# Recognition of a Sphingobacterium DUF4905 protein by a nanobody

The surface covered by the nanobody lay across several strands of its target, a DUF4905 domain-containing protein from Sphingobacterium. Aromatic, aliphatic and charged side chains lined these strands, and loops of mixed polarity flanked them. All structures and binding effects described here were computed, not measured.

Target sequence: MNTFAMSKYTISSAFSQTFRFPIWKIEVDEHSKLLAIECRDPETTLPYITVMGFDGTIKLDHYLLPEKEWTLAAIQKEVVVLRKVSENSPVSPGVWVLNHEIPNTDFLFHQYQYIGILNGYIQIRPQHITSGFEQYFSLVSNQISTRIDSEIKPFDNNIVFPLEFNGQKPVFLLHYKNEDLWISKSGPNFLWSFHEKQDEKYNIRLLISNKNEILDEAMIIRNLELKLVQIYFQIGCQIFLLTHNKREFVSYLV

Starting nanobody: AVQLQASGGGFVQPGGSLRLSCAASGFTYNTYVIGWFRQAPGKEREFVSAIVWNSKSTYYADSVKGRFTISRDNSKNTVYLQMNSLRAEDTATYYCAAGRGFLIALPHYPFYQYWGQGTQVTVSS

In silico complex, binder last:
Amino acid sequence: MNTFAMSKYTISSAFSQTFRFPIWKIEVDEHSKLLAIECRDPETTLPYITVMGFDGTIKLDHYLLPEKEWTLAAIQKEVVVLRKVSENSPVSPGVWVLNHEIPNTDFLFHQYQYIGILNGYIQIRPQHITSGFEQYFSLVSNQISTRIDSEIKPFDNNIVFPLEFNGQKPVFLLHYKNEDLWISKSGPNFLWSFHEKQDEKYNIRLLISNKNEILDEAMIIRNLELKLVQIYFQIGCQIFLLTHNKREFVSYLV
Amino acid sequence: AVQLQASGGGFVQPGGSLRLSCAASGFTYNTYVIGWFRQAPGKEREFVSAIVWNSKSTYYADSVKGRFTISRDNSKNTVYLQMNSLRAEDTATYYCAAGRGFLIALPHYPFYQYWGQGTQVTVSS
């Protein structure tokens, strides 16, 4: 069989998902390829948690939290971490460890405040202490300890944003009528994005190029009523876009 | 770690102007959003304005549009909030805060991870 692969830099849809309520926060586990999404009912401000894969597969669907003071703090593997917020303090007591694969197998720590997330651990502190005295909840053993291996690192994601391009527009882009231009990279190639006004709405066009020419292009969002301030965020070769009303979440492989 | 220092508050008559500063340190990349919030006694923390560090994109609460201008000076790692045509209802403690740039739902204070200490603005005749 004689098959030749064509361009590795085609733009293809990964998912398109509409949410019942506006998205307030997104947290990522790029290693497990999971997104945790907090939406809120505009009338009640109660939060709903959805967990989905980078392929659009729903793992936890529109899970209602009991109080508006709960908010998404992190996701790692099967665990969503929630924390409480206060009107008067950015650090408040309440840590909720929710298993998104097996609902209602949770750990709830009223006497602890969330400090951060590490590889395999949640960093927490007793509620009455303002500094130091960190403790660690293991995501594997589900036990709290006062020490962890010094080699344990913060849980982190490599999230990239396009930058506003203010230089001389490349020749291969000159025929586009755009008011803005944004640049990032996918492997060895450039990603270009911008709004295109059509009638009284906006579309978003995405292009992949090398130094000399366009390799692929697509109109990745249509009929926006307002320009997006941040067109997308990028993890590896995948981009994620949220529309102006915060209800349409769209993703492409680039 | 990210540290934020808000300053520039004071007393001003209605119709006056005041400029707040938020000095930032510990940033190692251009993905943060810097926001201003305010809180009057007995009230909830209210979004005022935000600027995306990696672009010129700005946001304003409806109550301050046309009167307040947010800006930044990258050479000083400082964000400014220019407040013009001040009114009595602008009286509050003003806080600057920072969150990750991919959190585009900017008016909601639970998304901001780092907070500065507040600076008092009092608008009184």
């Amino acid at each position: 069989m004689n098959t030749f692969a064509m361009s590795k830099y085609t733009i293809s849809s990964a998912f398109s998902q509409t949410f019942r309520f506006p998205i307030w926060k997104i947290e990522v586990d790029e290693h497990s390829k999971l997104l945790a999404i907090e939406c809120r009912d505009p009338e009640t401000t109660l939060p709903y948690i959805t967990v989905m894969g980078f392929d659009g597969t729903i793992k936890l669907d529109h899970y209602l939290l009991p109080e508006k003071e709960w908010t998404l703090a992190a996701i790692q593997k099967e665990v969503v971490v929630l924390r409480k917020v206060s009107e008067n303090s950015p650090v408040s007591p309440g840590v909720w460890v929710l298993n998104h694969e097996i609902p209602n197998t949770d750990f709830l720590f009223h006497q602890y405040q969330y400090i951060g997330i590490l590889n395999g651990y949640i960093q927490i502190r007793p509620q009455h202490i303002t500094s130091g005295f960190e403790q660690y909840f293991s995501l594997v053993s589900n036990q709290i300890s006062t020490r962890i291996d010094s080699e344990i690192k913060p849980f982190d994601n490599n999230i990239v944003f396009p930058l506003e391009f203010n230089g001389q527009k490349p020749v291969f882009l000159l025929h586009y009528k755009n008011e803005d231009l944004w640049i990032s990279k996918s492997g060895p190639n450039f990603l270009w994005s911008f709004h295109e006004k059509q009638d009284e709405k906006y579309n978003i066009r995405l292009l992949i190029s090398n130094k000399n020419e366009i390799l692929d292009e697509a109109m990745i969002i249509r009929n926006l009523e307002l320009k997006l301030v941040q067109i997308y965020f990028q993890i590896g070769c995948q981009i994620f876009l949220l529309t102006h009303n915060k209800r349409e979440f769209v993703s492409y492989l680039v | 770690a990210v540290q934020l220092q808000a300053s520039g508050g004071g007393f001003v008559q209605p119709g006056g102007s005041l400029r707040l500063s938020c000095a930032a340190s510990g940033f190692t990349y251009n993905t943060y959003v810097i926001g201003w919030f305010r809180q009057a006694p007995g009230k909830e923390r209210e979004f005022v304005s935000a600027i995306v560090w990696n672009s010129k994109s700005t946001y304003y609460a409806d109550s301050v549009k046309g009167r307040f201008t947010i800006s930044r000076d990258n050479s000083k790692n400082t964000v400014y909030l220019q407040m013009n045509s001040l009114r009595a209802e602008d009286t509050a403690t003003y806080y600057c805060a920072a969150g990750r740039g991919f959190l585009i739902a900017l008016p909601h204070y639970p998304f901001y991870q780092y907070w500065g200490q507040g600076t008092q603005v009092t608008v009184s005749s």

Residues are numbered sequentially along each chain, not by an antibody scheme. Each step applied mutations to the baseline, the best design up to that point.

## CDR2 and the central CDR3 contacts

The first step, S55R with H108I, raised a flag for a large predicted loss of affinity. The binder's His108 had rested against target Trp24, while its Ser55 only grazed target Trp182. The variant could not be placed reliably on the target, so contacts could not explain the loss, and the pair was dropped.

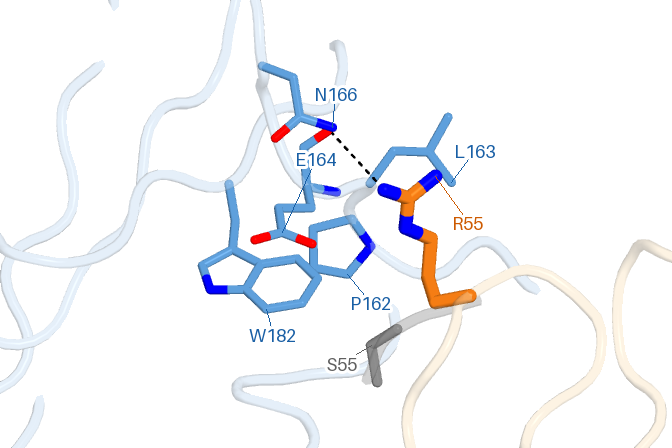
S55R near target Leu163, Glu164 and Trp182, with the old side chain gray, the new one orange and target residues blue. Each close-up shows one of several predicted models, with close polar atoms joined by dashes; the text follows the consensus of the predictions, so the two can differ.

In the L103Q and Y112L variant, predicted recognition was far poorer. Binder Leu103 had lain against target Ile26, and binder Tyr112 had brushed target Arg83. A polar amide may have suited that isoleucine poorly, but no dependable binding geometry emerged and neither mutation was isolated. The starting design remained the baseline.

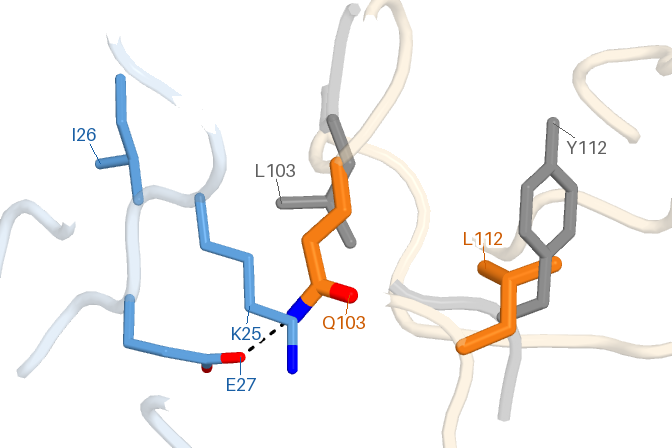
L103Q and Y112L with target Lys25, Ile26 and Glu27.

Computed binding after T31N, F102Y and I104V improved, and all three entered the baseline. Asn31 kept the threonine's contact with target Phe161. Tyr102 also retained Phe161, exchanging target Phe233 for Ile26 and Ile159. Where Ile104 had hardly reached target Lys246, the smaller Val104 settled against target Trp24 and Ile26. A closer nonpolar fit was a plausible cause, though no single mutation could be credited.

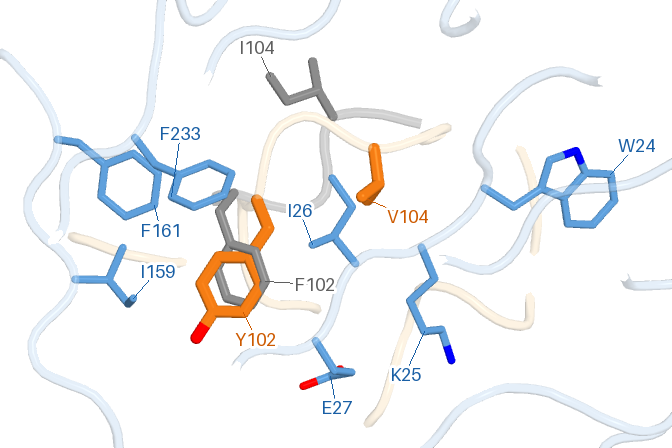
F102Y and I104V among target Trp24, Ile26, Ile159, Phe161 and Phe233.

## CDR3 beside target Trp24 and Val85

P110A left the modelled hold on the target about as it was, and was not retained. Pro110 had touched target Trp24, Thr71 and Val85, with its backbone hydrogen-bonded to Lys25 and Arg83. Alanine kept only the Lys25 bond. Elsewhere, binder Phe111 gained contact with target Lys25, and binder Tyr102 lost target Ile159. The proline ring appeared dispensable.

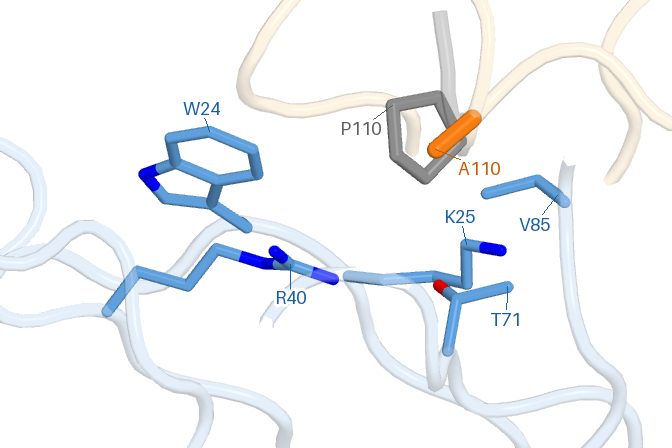
P110A beside target Trp24, Lys25, Thr71 and Val85.

With P110S, the binder was predicted to bind more avidly, and serine joined the baseline. Ser110 preserved both backbone hydrogen bonds and the contacts with target Thr71 and Val85, while a hydrogen bond to target Trp24 replaced the proline's packing there. A small, neutral hydroxyl group seemed to suit this partly polar site.

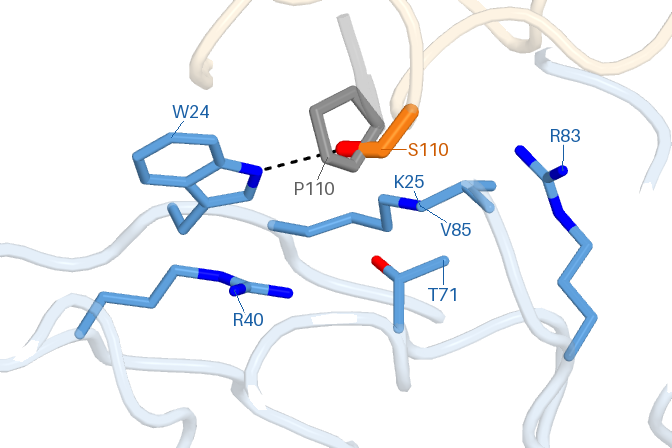
P110S beside target Trp24, Lys25, Thr71, Arg83 and Val85.

## CDR3 and the flanking target loops

Adding L103P was expected to make binding little different, and the baseline stood. Leu103 had contacted target Phe161 and Gln230, whereas proline kept only Phe161. The full reach of leucine was apparently unnecessary.

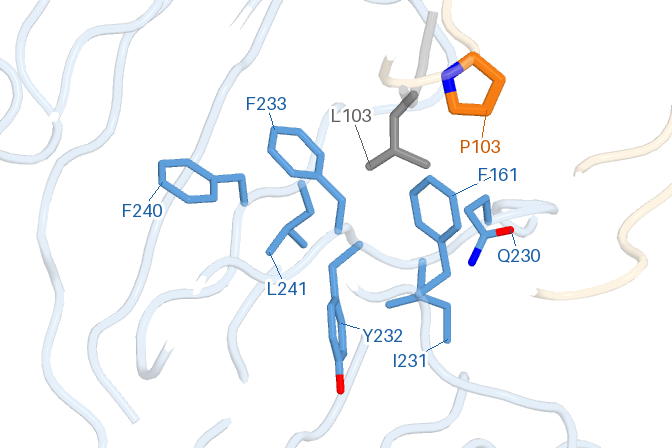
L103P near target Phe161, Gln230 and Phe233.

The step combining Y109L, Y112W and Y114R was flagged for a large predicted affinity loss and discarded. Tyr109 had lain along target Val85, Ser86 and Glu87, hydrogen-bonding to the backbone of the last two. Leucine, lacking a hydroxyl, kept only packing with Val85 and Glu87. Trp112 retained a backbone bond to target Arg83, and position 114 still only skimmed target Ile115. Binder Ser110 lost its contacts with target Trp24 and Val85, and binder Gln39 its bond to target Asn88. The damage could not be assigned to one mutation.

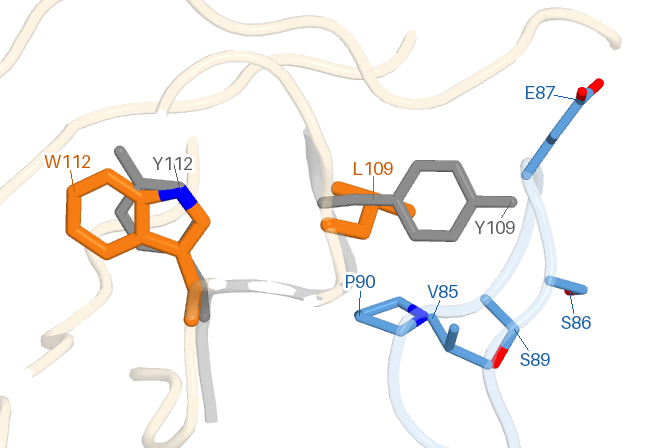
Y109L and Y112W with target Val85, Ser86, Glu87 and Pro90.

In the L103P and Y109F variant, modelled recognition was intact but no better, so neither mutation was kept. Pro103 maintained the leucine's contacts. Phe109 gave up the tyrosine's hydrogen bonds but covered the same loop and reached target Pro90. Binder Tyr102 traded target Ile26 for Tyr232 and a bond to the Gln230 backbone, while binder Ser110 lost its bond to target Trp24. The hydroxyl at 109 looked expendable in this setting.

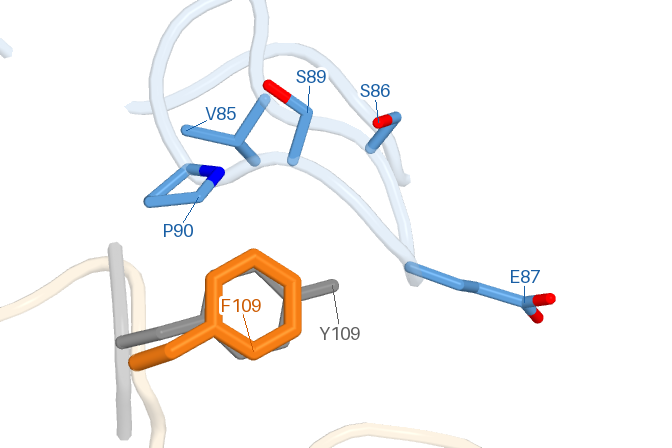
Y109F along target Val85, Ser86, Glu87 and Pro90.

Predicted binding after S110D deteriorated, and serine stayed. Aspartate kept the serine's hydrogen bonds and added a salt bridge to target Arg40, but lost contact with target Thr71 and sat close to target Glu38. Binder Gln39 and Glu44 also lost their respective contacts with target Asn88 and Glu87. Charge repulsion and the cost of desolvating a carboxylate may have outweighed the salt bridge.

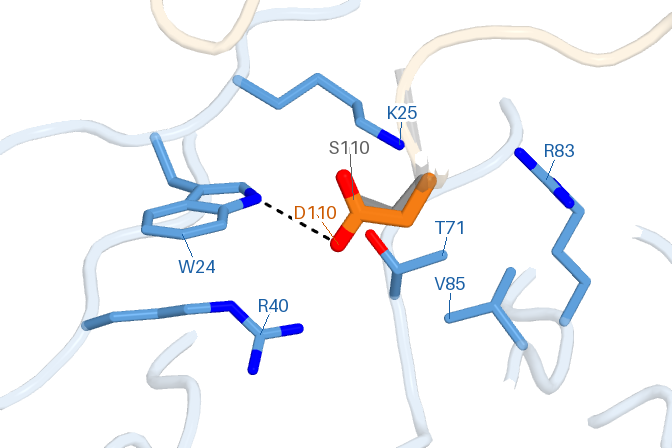
S110D among target Trp24, Lys25, Arg40, Arg83 and Val85.

S57I with Y109I left the computed hold much like that of the baseline, which was kept. Ser57 had only brushed target Val229 and Gln230, whereas Ile57 leaned on Trp182 and Gln230. Ile109 retained just target Val85 and Glu87, and binder Ser110 lost target Trp24 and Val85. The same losses had accompanied Y109L, suggesting either that Ile57 compensated or that they did not account for that earlier fall.

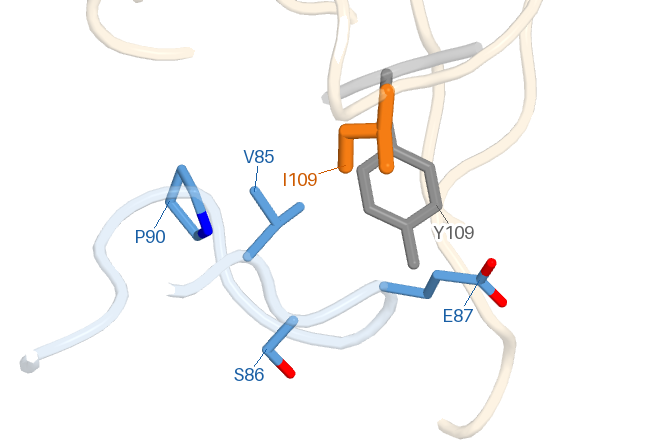
Y109I beside target Val85, Ser86, Glu87 and Pro90.

## The surface around target Ile26, Phe161 and Gln230

With T58V and Y102V, the binder was expected to bind more avidly, and both were carried forward. Thr58 had scarcely met target Val229, and Val58 made no lasting contact. Val102 kept target Ile26 and exchanged Ile159 for Phe233. Binder Ala105 gained target Lys25, although binder Gln39 lost its bond to target Asn88. A compact, branched side chain at 102 may have fitted this hydrophobic patch better, but an indirect effect of Val58 remained possible.

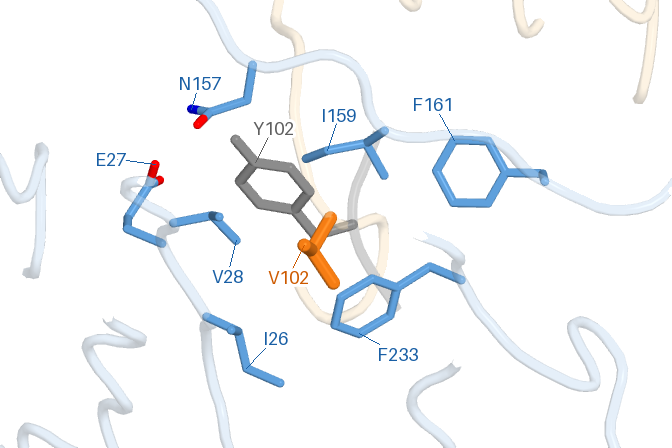
Y102V among target Ile26, Ile159, Phe161 and Phe233.

Adding R100K, G101N and H108Y was predicted to make binding much weaker, and the set was rejected. Arg100 had formed a salt bridge with target Asp156 and a hydrogen bond to the Phe155 backbone. Lysine kept the charge but neither interaction, perhaps for want of arginine's reach and multiple hydrogen-bond donors. Asn101 pressed on target Phe161, which glycine had only grazed, and Tyr108 kept the histidine's contact with target Trp24. Despite some new contacts elsewhere, binder Val104 lost target Ile23 and Leu242, and binder Leu103 lost target Phe161, so the cause may have extended beyond position 100.

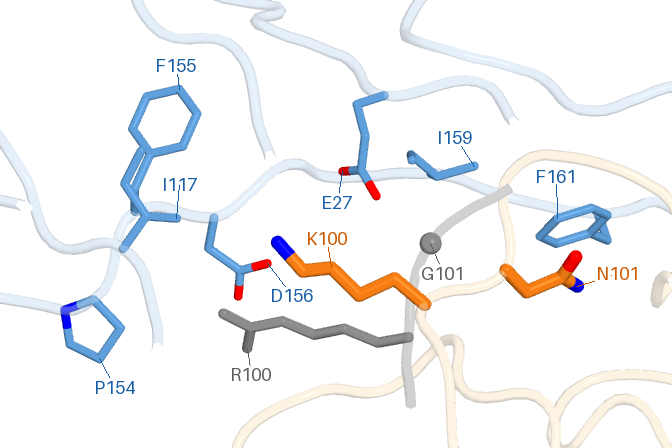
R100K and G101N near target Phe155, Asp156, Ile159 and Phe161.

V52L, Y109F and F111L together were flagged for a predicted affinity gain and entered the baseline. Val52 had lacked a stable contact, but the longer Leu52 reached target Phe161 and Gln230. Phe109 kept target Ser86 and Pro90 while trading Val85 for Glu87. Leu111 nestled against target Trp24 and Lys25, where Phe111 had by then only skimmed Lys25. Binder Ser55 and Ser57 gained hydrogen bonds to target Gln230, and binder Thr28 met target Pro154. These shared gains apparently outweighed several losses, including the salt bridge of binder Arg100.

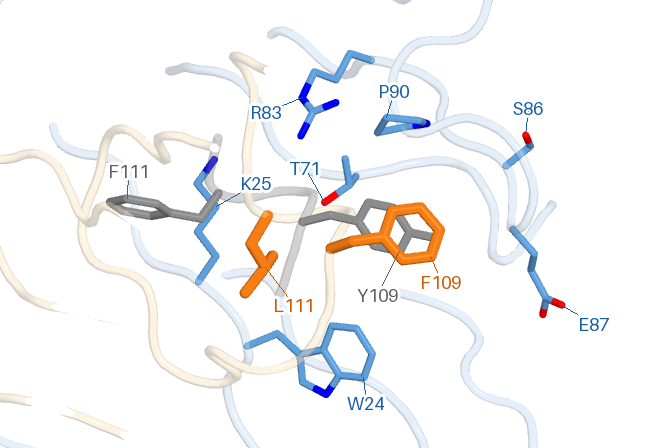
Y109F and F111L with target Trp24, Lys25, Ser86, Glu87 and Pro90.

In the L52T variant, predicted recognition was far poorer, and leucine stayed. Threonine lost target Phe161 and hardly reached Gln230. Binder Thr28 parted from target Pro154, and binder Arg100 lost its backbone bond to target Lys25. This single mutation suggested that position 52 needed nonpolar reach, which neither threonine nor the similarly shaped valine supplied.

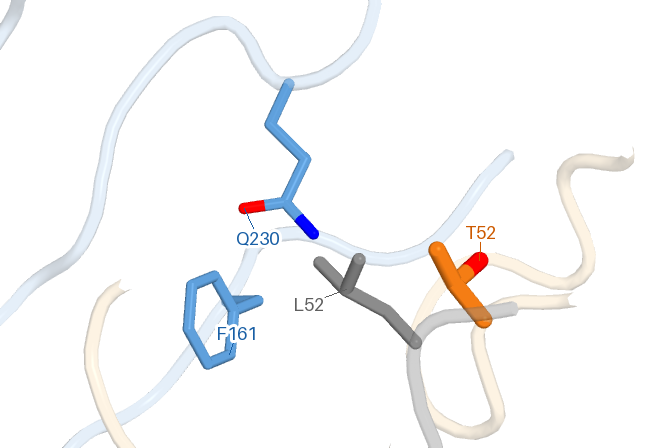
L52T beside target Phe161 and Gln230.

## The interface as a whole

The best design carried T31N, V52L, T58V, F102V, I104V, Y109F, P110S and F111L. It was predicted to bind far better than the starting nanobody, through a confidently modelled interface.

Final sequence: AVQLQASGGGFVQPGGSLRLSCAASGFTYNNYVIGWFRQAPGKEREFVSAILWNSKSVYYADSVKGRFTISRDNSKNTVYLQMNSLRAEDTATYYCAAGRGVLVALPHFSLYQYWGQGTQVTVSS

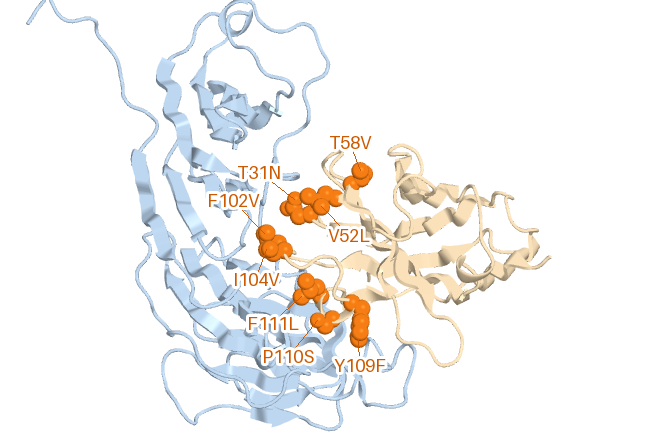
The final complex, with the target pale blue, the binder pale orange and side chains that differ from the start as orange spheres.

The predictions favored a CDR3 paired backbone to backbone with the target strand bearing Trp24 and Ile26, through the binder's compact, nonpolar Val102, Val104 and Ala105. Binder His108 and Leu111 covered target Trp24 further, and binder Arg100 bonded to target Lys25 and Phe155. In CDR2, Ser55 and Ser57 supplied polar partners for target Gln230.

The clearest predicted preferences, each isolated by a single mutation, were a hydrophobic leucine at binder position 52 and a small, neutral serine at 110. Position 103 tolerated leucine or proline, and 109 accepted an aromatic ring with or without a hydroxyl. The predictions disfavored a short polar residue at 52 and a negative charge at 110. Less certainly, because those mutations came in groups, they also argued against replacing binder Arg100, His108 or Tyr112.